Shaping a nanobody against a Stenotrophomonas BLUF protein

The target is a BLUF domain-containing protein from Stenotrophomonas, possibly just one domain of it. The site lies on its helices, and the binder is a nanobody of 116 residues.

Target sequence: MSLEAVVYTSRVSKRIDPQDLQALVSDAEAFNRAADVSGVLLFDGGRFLQYLEGPGEGVAQAYGRVRQASLHTGIAEIAKGVTGKRLFRHWPLKKFDVDSIVLGSIARADWSGFVQGNRRPGAVDHLLDAVNGRFNHA

Starting nanobody: EVQLVESGGGQVETGGSLRLSCQASGSISKIKEYAWFRQRPGKEREFVATIMVSGGGTTYGSSVKGRFTISRDNAKSTVYLQMNSLKPEDTAVYYCYALEHGKVSWGQGTQVTVSS

Backbone model:
Amino acid sequence: MSLEAVVYTSRVSKRIDPQDLQALVSDAEAFNRAADVSGVLLFDGGRFLQYLEGPGEGVAQAYGRVRQASLHTGIAEIAKGVTGKRLFRHWPLKKFDVDSIVLGSIARADWSGFVQGNRRPGAVDHLLDAVNGRFNHA
Amino acid sequence: EVQLVESGGGQVETGGSLRLSCQASGSISKIKEYAWFRQRPGKEREFVATIMVSGGGTTYGSSVKGRFTISRDNAKSTVYLQMNSLKPEDTAVYYCYALEHGKVSWGQGTQVTVSS
């Protein structure tokens, strides 16, 4: 079965109560688990960036729920399409706090090769670096 | 605890209709949404339909839109799935789903079999 993915950014529509954000994330995680969707949510205090992947019906419903959520506005789809494999199969949704420079660099990276399952160094690598942990000096 | 019990499954011919019911009981006052999912033979579970408790908004999977209708009787704490124009591809175990504050409750499922 082919997998689909979508990446988008958005802006916080008003100051978020941390408990309300956590509840929305928990509800989204529960739905994504049921719909066989996996992904990550980056938050920099003012913006979100989300990557979702899974069966086409599940991704479409998960993304539709995002578009209806009142906590954010200005949803801008960066990339959408068929992908070759999951990046985050163990996380129905995992939230990461990042700084605005990191979120901006991921949003502006080259997503052009992503849709066809052809990975190049670029947006996907930036996303993976941000979620797999900090770069530490050795 | 929330308990969900499905009923109304069975065997029906192509083009026929069935109505599934899901009776909710227990601590149901905080449930935000109900849904139906299904698992076809040899396939992963897939979304079928959802209904929001507040406002009654509904959405449907693309393969069932126009043929299936989800509805709710609040007084009876029951969610329905009306399935019309059934096809062999609709053969599956159908599961009721309820969501409250990040917690999901599932029913045990009811078998629907659509014969040619």

Numbering runs sequentially along each chain, not by an antibody scheme. The target's site includes Asp27, Ala30, Phe31, Ala34 and Ala35 on one stretch, and Glu57, Gln61, Arg65 and Gln68 on another. Every structure and every effect on binding here is computed, not measured. Each design makes its swaps in the nanobody and is compared with the template, the best design so far.

Does L99I weaken the interaction between the binder and the target?

Prediction: Yes, it weakens it greatly, and the template stays. The binder's Leu99, in CDR3, rests against the target's Asp27, but with Ile no reliable binding arrangement emerges. The two side chains are the same size, so shape may matter here: Ile branches closer to the backbone.

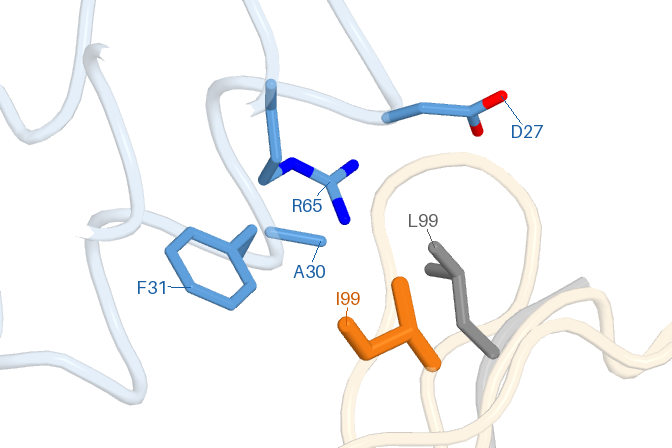
L99I beside target Asp27, Ala30, Phe31 and Arg65, with the old side chain gray, the new one orange and target residues blue. Each close-up shows one of several predicted models, with close polar atoms joined by dashes; some don't hold up in repeat predictions, and the text doesn't count them.

Judge the E100K variant: does binding to the target drop?

Prediction: No, it climbs, and this design becomes the template. Neither Glu nor Lys at this CDR3 position keeps a contact with the target, though the binder's Lys32 now packs against target Asp27 as well as forming a salt bridge with it. Reversing the charge may suit a loop near that acidic residue, but any such effect is indirect.

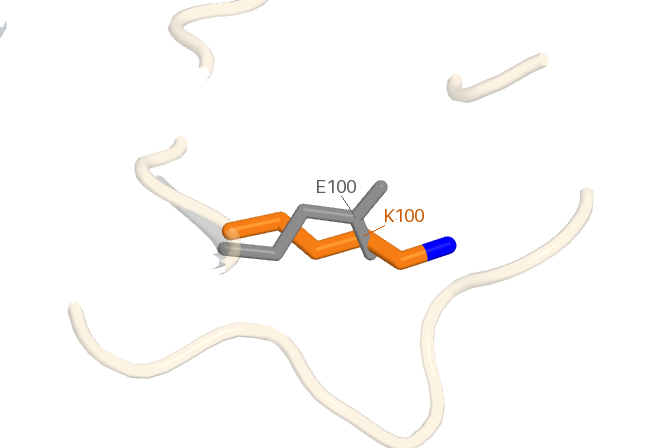
E100K, with no target residue close enough to draw.

How is binding affected by G102Y?

Prediction: Very negatively, so the swap is dropped. The binder's Gly102, in CDR3, hydrogen-bonds through its backbone to target Asp27, whereas the Tyr design cannot be placed with confidence. A side chain may crowd the helix or prevent a bend that glycine allows.

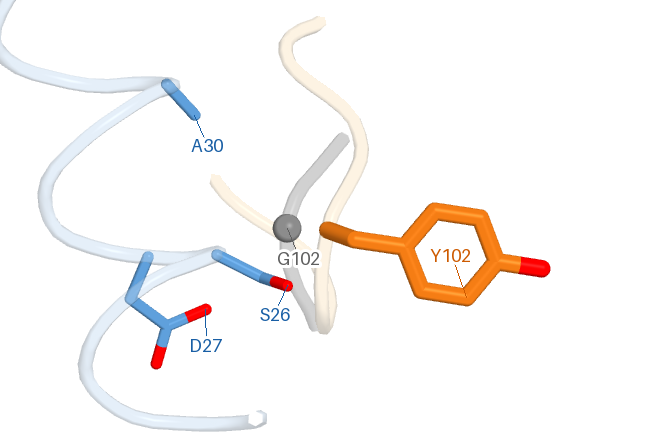
G102Y overlaid on the earlier design's pose, near target Ser26, Asp27 and Ala30.

Does K30G weaken the interaction?

Prediction: No, it is essentially unaffected, and the template is unchanged. This CDR1 position has no lasting contact with the target as Lys or as Gly, which probably explains why its side chain is dispensable.

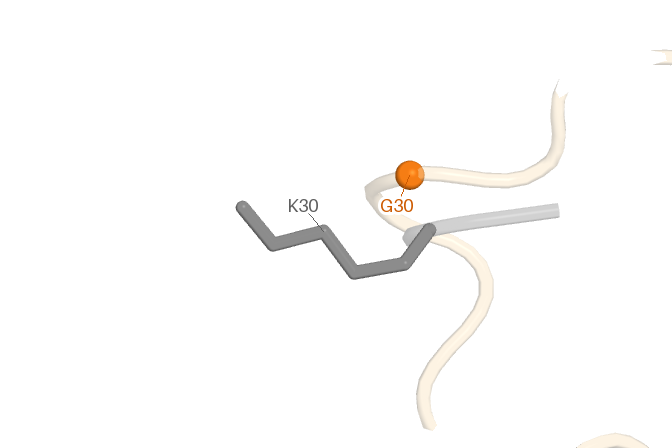
K30G, with no target residue within drawing range.

Judge the H101D variant: does binding drop?

Prediction: No, it holds steady, and the swap is not adopted. His and Asp at this CDR3 position both just graze target Asp27, perhaps too lightly for the added negative charge to matter.

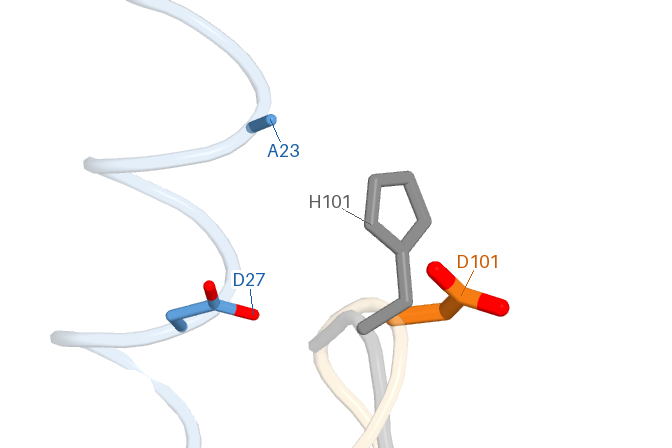
H101D near target Ala23 and Asp27.

How is binding affected by L99T?

Prediction: It suffers badly, and Leu stays. The binder's Leu99 packs against target Asp27, while Thr leaves the complex without a dependable arrangement. Thr is smaller and more polar, and shares the early branch of Ile, so it may fill this space poorly.

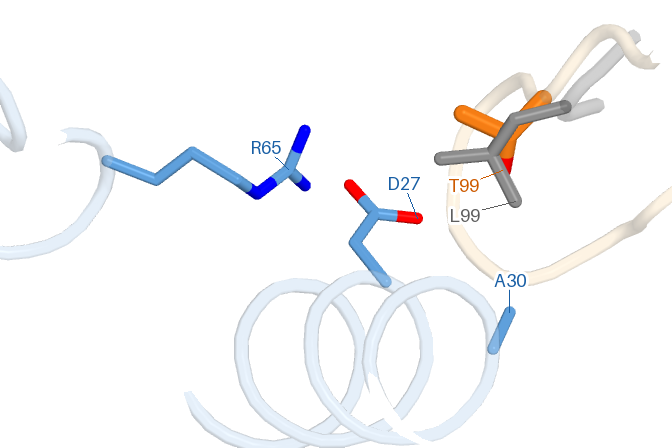
L99T near target Asp27, Ala30 and Arg65.

Do K32T and G102D together weaken the interaction?

Prediction: Yes, severely, and neither is kept. In the template, Lys32 of CDR1 and the Gly102 backbone both engage target Asp27; the new design finds no convincing fit. It removes a positive partner for Asp27 and adds a negative charge nearby, but the loss cannot be assigned to either swap alone.

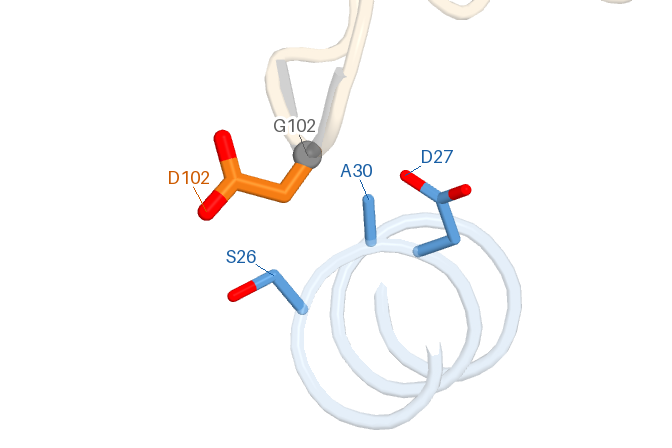
G102D overlaid on the earlier design's pose, near target Ser26, Asp27 and Ala30.

Judge the L99R variant: does binding drop?

Prediction: Yes, it drops steeply, so the template stands. Arg might seem a natural partner for target Asp27, yet no trustworthy complex replaces the one in which Leu99 packs there. A close fit seems to count for more than an opposite charge, and the target's nearby Arg65 could also repel it.

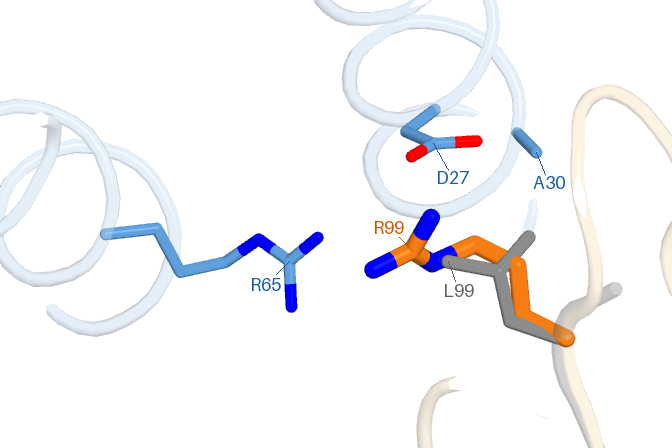
L99R overlaid on the earlier design's pose, near target Asp27, Ala30 and Arg65.

How is binding affected by G57V together with H101D?

Prediction: Positively, and both swaps enter the template. The binder's Gly57, in CDR2, has no steady contact, whereas Val brushes target Gln68. Asp101 grazes target Asp27 just as His does. Since H101D alone changes little on the same template, G57V is the likelier source of the gain, although so faint a contact hardly explains it.

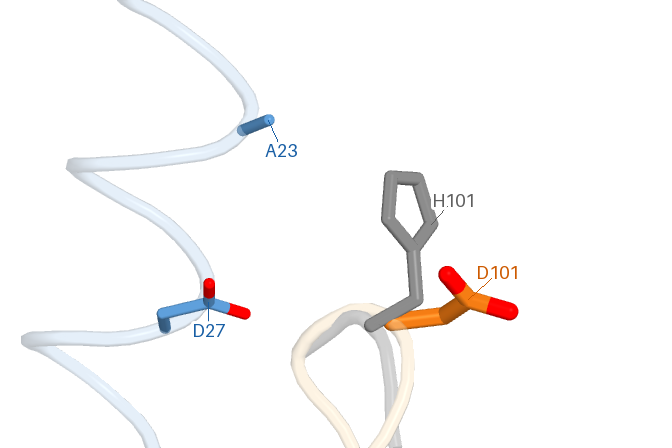
H101D, one of the two swaps, near target Ala23 and Asp27.

Does M52F weaken the interaction?

Prediction: No, the interaction tightens, and Phe52 is carried forward. Met at this CDR2 position makes no persistent contact, but Phe packs against target Arg65. The backbone of the binder's Tyr60 also gains a hydrogen bond to target Gln61. A flat aromatic ring is a good partner for arginine's flat, charged end, which may underlie the improvement.

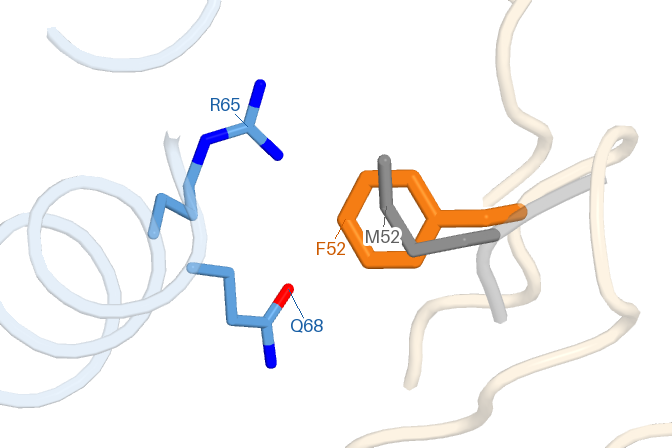
M52F near target Arg65 and Gln68.

Judge the Y97L variant: does binding drop?

Prediction: Yes, it falls a long way, and Tyr stays. The binder's Tyr97, at the base of CDR3, packs against target Ala34, which Leu scarcely reaches. The hydrogen bond from binder Tyr60 to target Gln61 disappears too. Alanine projects so little that covering it may take a long, broad side chain.

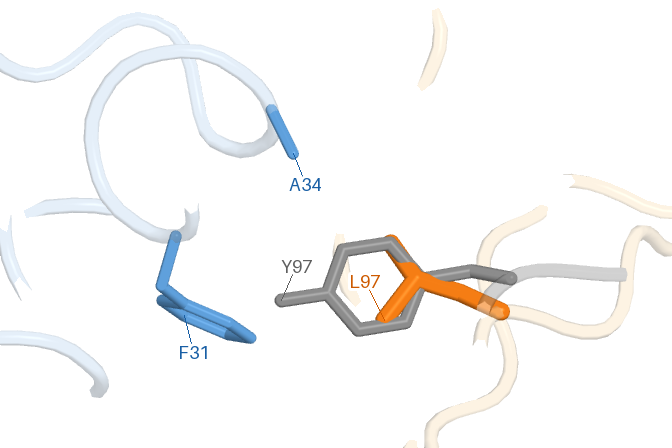
Y97L near target Phe31 and Ala34.

How is binding affected by L99F?

Prediction: Very negatively, leaving the template as it is. Phe is hydrophobic like the Leu that lies against target Asp27, but it yields no credible binding arrangement. The ring is probably too bulky for the space.

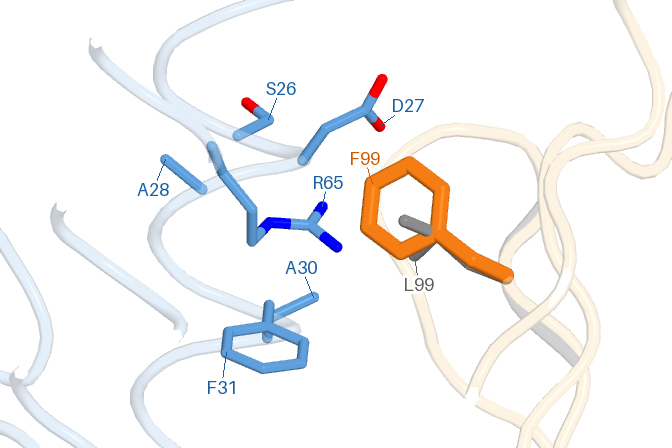
L99F overlaid on the earlier design's pose, near target Ser26, Asp27, Ala28, Ala30, Phe31 and Arg65.

Does T59L weaken the interaction?

Prediction: Yes, greatly, and the swap is discarded. The binder's Thr59, in CDR2, hydrogen-bonds to target Gln61; with Leu, the binder's placement becomes uncertain. Leu is larger and has no hydroxyl, so lost hydrogen bonding, crowding or both could be responsible.

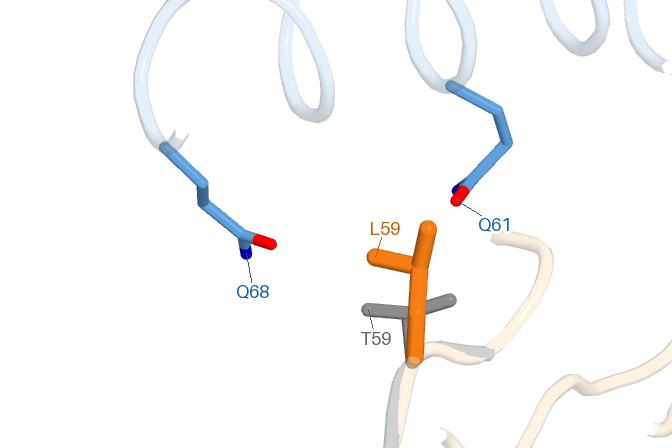
T59L overlaid on the earlier design's pose, near target Gln61 and Gln68.

Judge L99I on the current template: does binding drop?

Prediction: Yes, sharply, and Leu is retained. Once again, Leu99 packs against target Asp27 while Ile gives no reliable complex. The swaps adopted elsewhere do not appear to relax this position's demand for a particular shape.

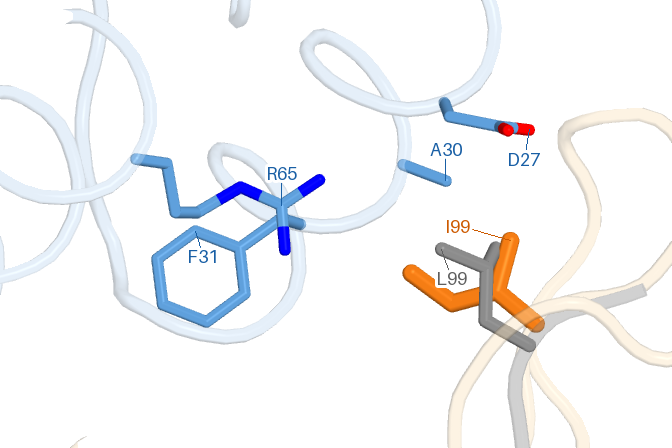
L99I near target Asp27, Ala30, Phe31 and Arg65.

How is binding affected by K32T together with Y97R?

Prediction: It suffers heavily, and neither swap is adopted. The template's Lys32 forms a salt bridge with target Asp27 and its Tyr97 covers target Ala34; the new design has no well-defined fit. Thr lacks the charge for that bridge, and Arg brings charge to a nonpolar patch. Either or both could be the cause.

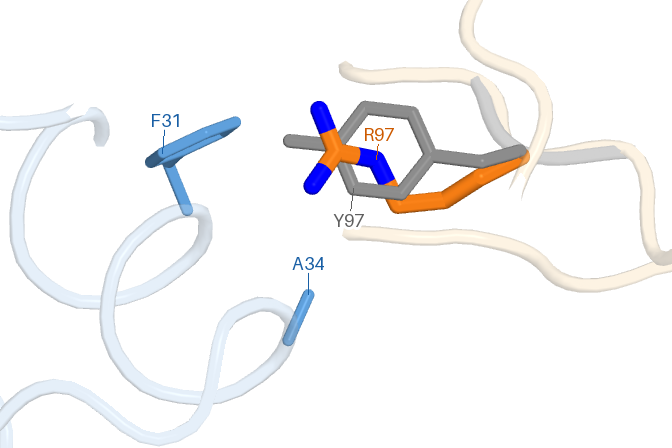
Y97R overlaid on the earlier design's pose, near target Phe31 and Ala34.

Does G102T weaken the interaction?

Prediction: Yes, by a wide margin, so Gly stays. The binder's Gly102 backbone hydrogen-bonds to target Asp27, but the Thr design cannot be positioned reliably. That modest Thr fares poorly, like bulky Tyr, suggests a need for glycine's flexibility or its lack of a side chain.

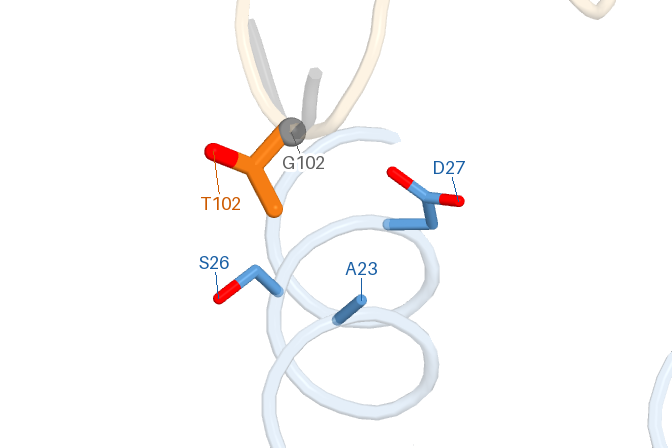
G102T overlaid on the earlier design's pose, near target Ala23, Ser26 and Asp27.

Judge the F52H variant: does binding drop?

Prediction: No, it holds steady, and the template keeps Phe. The binder's Phe52 packs against target Arg65, while His only skims it. A flat ring may be enough here, but close packing on Arg65 does not seem to be the whole explanation.

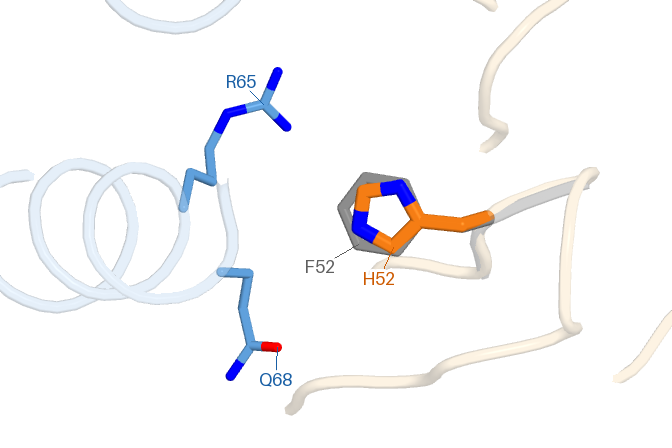
F52H near target Arg65 and Gln68.

The best design overall carries M52F, G57V, E100K and H101D. It is predicted to bind far better than the starting nanobody, although confidence in its modelled interface is only moderate.

Final nanobody: EVQLVESGGGQVETGGSLRLSCQASGSISKIKEYAWFRQRPGKEREFVATIFVSGGVTTYGSSVKGRFTISRDNAKSTVYLQMNSLKPEDTAVYYCYALKDGKVSWGQGTQVTVSS

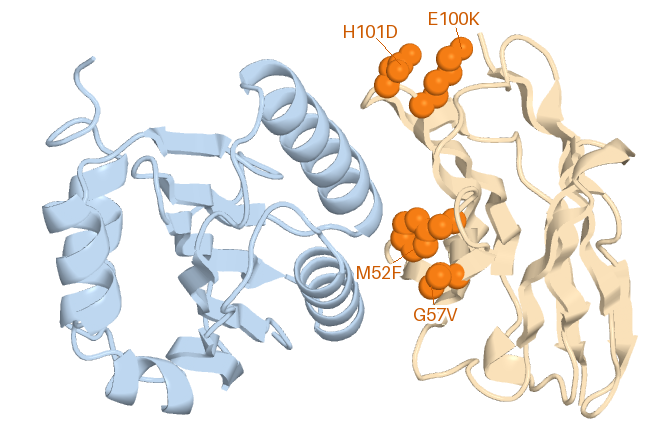
The whole final complex, with the target pale blue, the binder pale orange and side chains that differ from the start as orange spheres.

Around target Asp27, the predictions favor a binder with Leu99 for packing and Gly102 for a backbone hydrogen bond. Binder Lys32 supplies a salt bridge there, though it is never swapped alone. On the nonpolar patch, they favor aromatic Tyr97 over target Ala34. The binder's Phe37 and Trp106 also cover Ala34, its Val104 meets Ala30 and its Phe47 meets Phe31, but these four go untested.

Along the other stretch, the predictions favor small, hydrogen-bonding Thr59 opposite target Gln61 and a ring, Phe or His, at binder position 52 near target Arg65. Binder Glu33 pairs with Arg65 and binder Ser62 hydrogen-bonds to target Glu57, both also untested. Gains appear at the margins, with Lys100 and probably Val57, while binder positions 30 and 101 tolerate the swaps tried. The changes to avoid, on these predictions, are reshaping Leu99, adding a side chain at Gly102, trading Tyr97 for a smaller aliphatic residue and making Thr59 larger and nonpolar.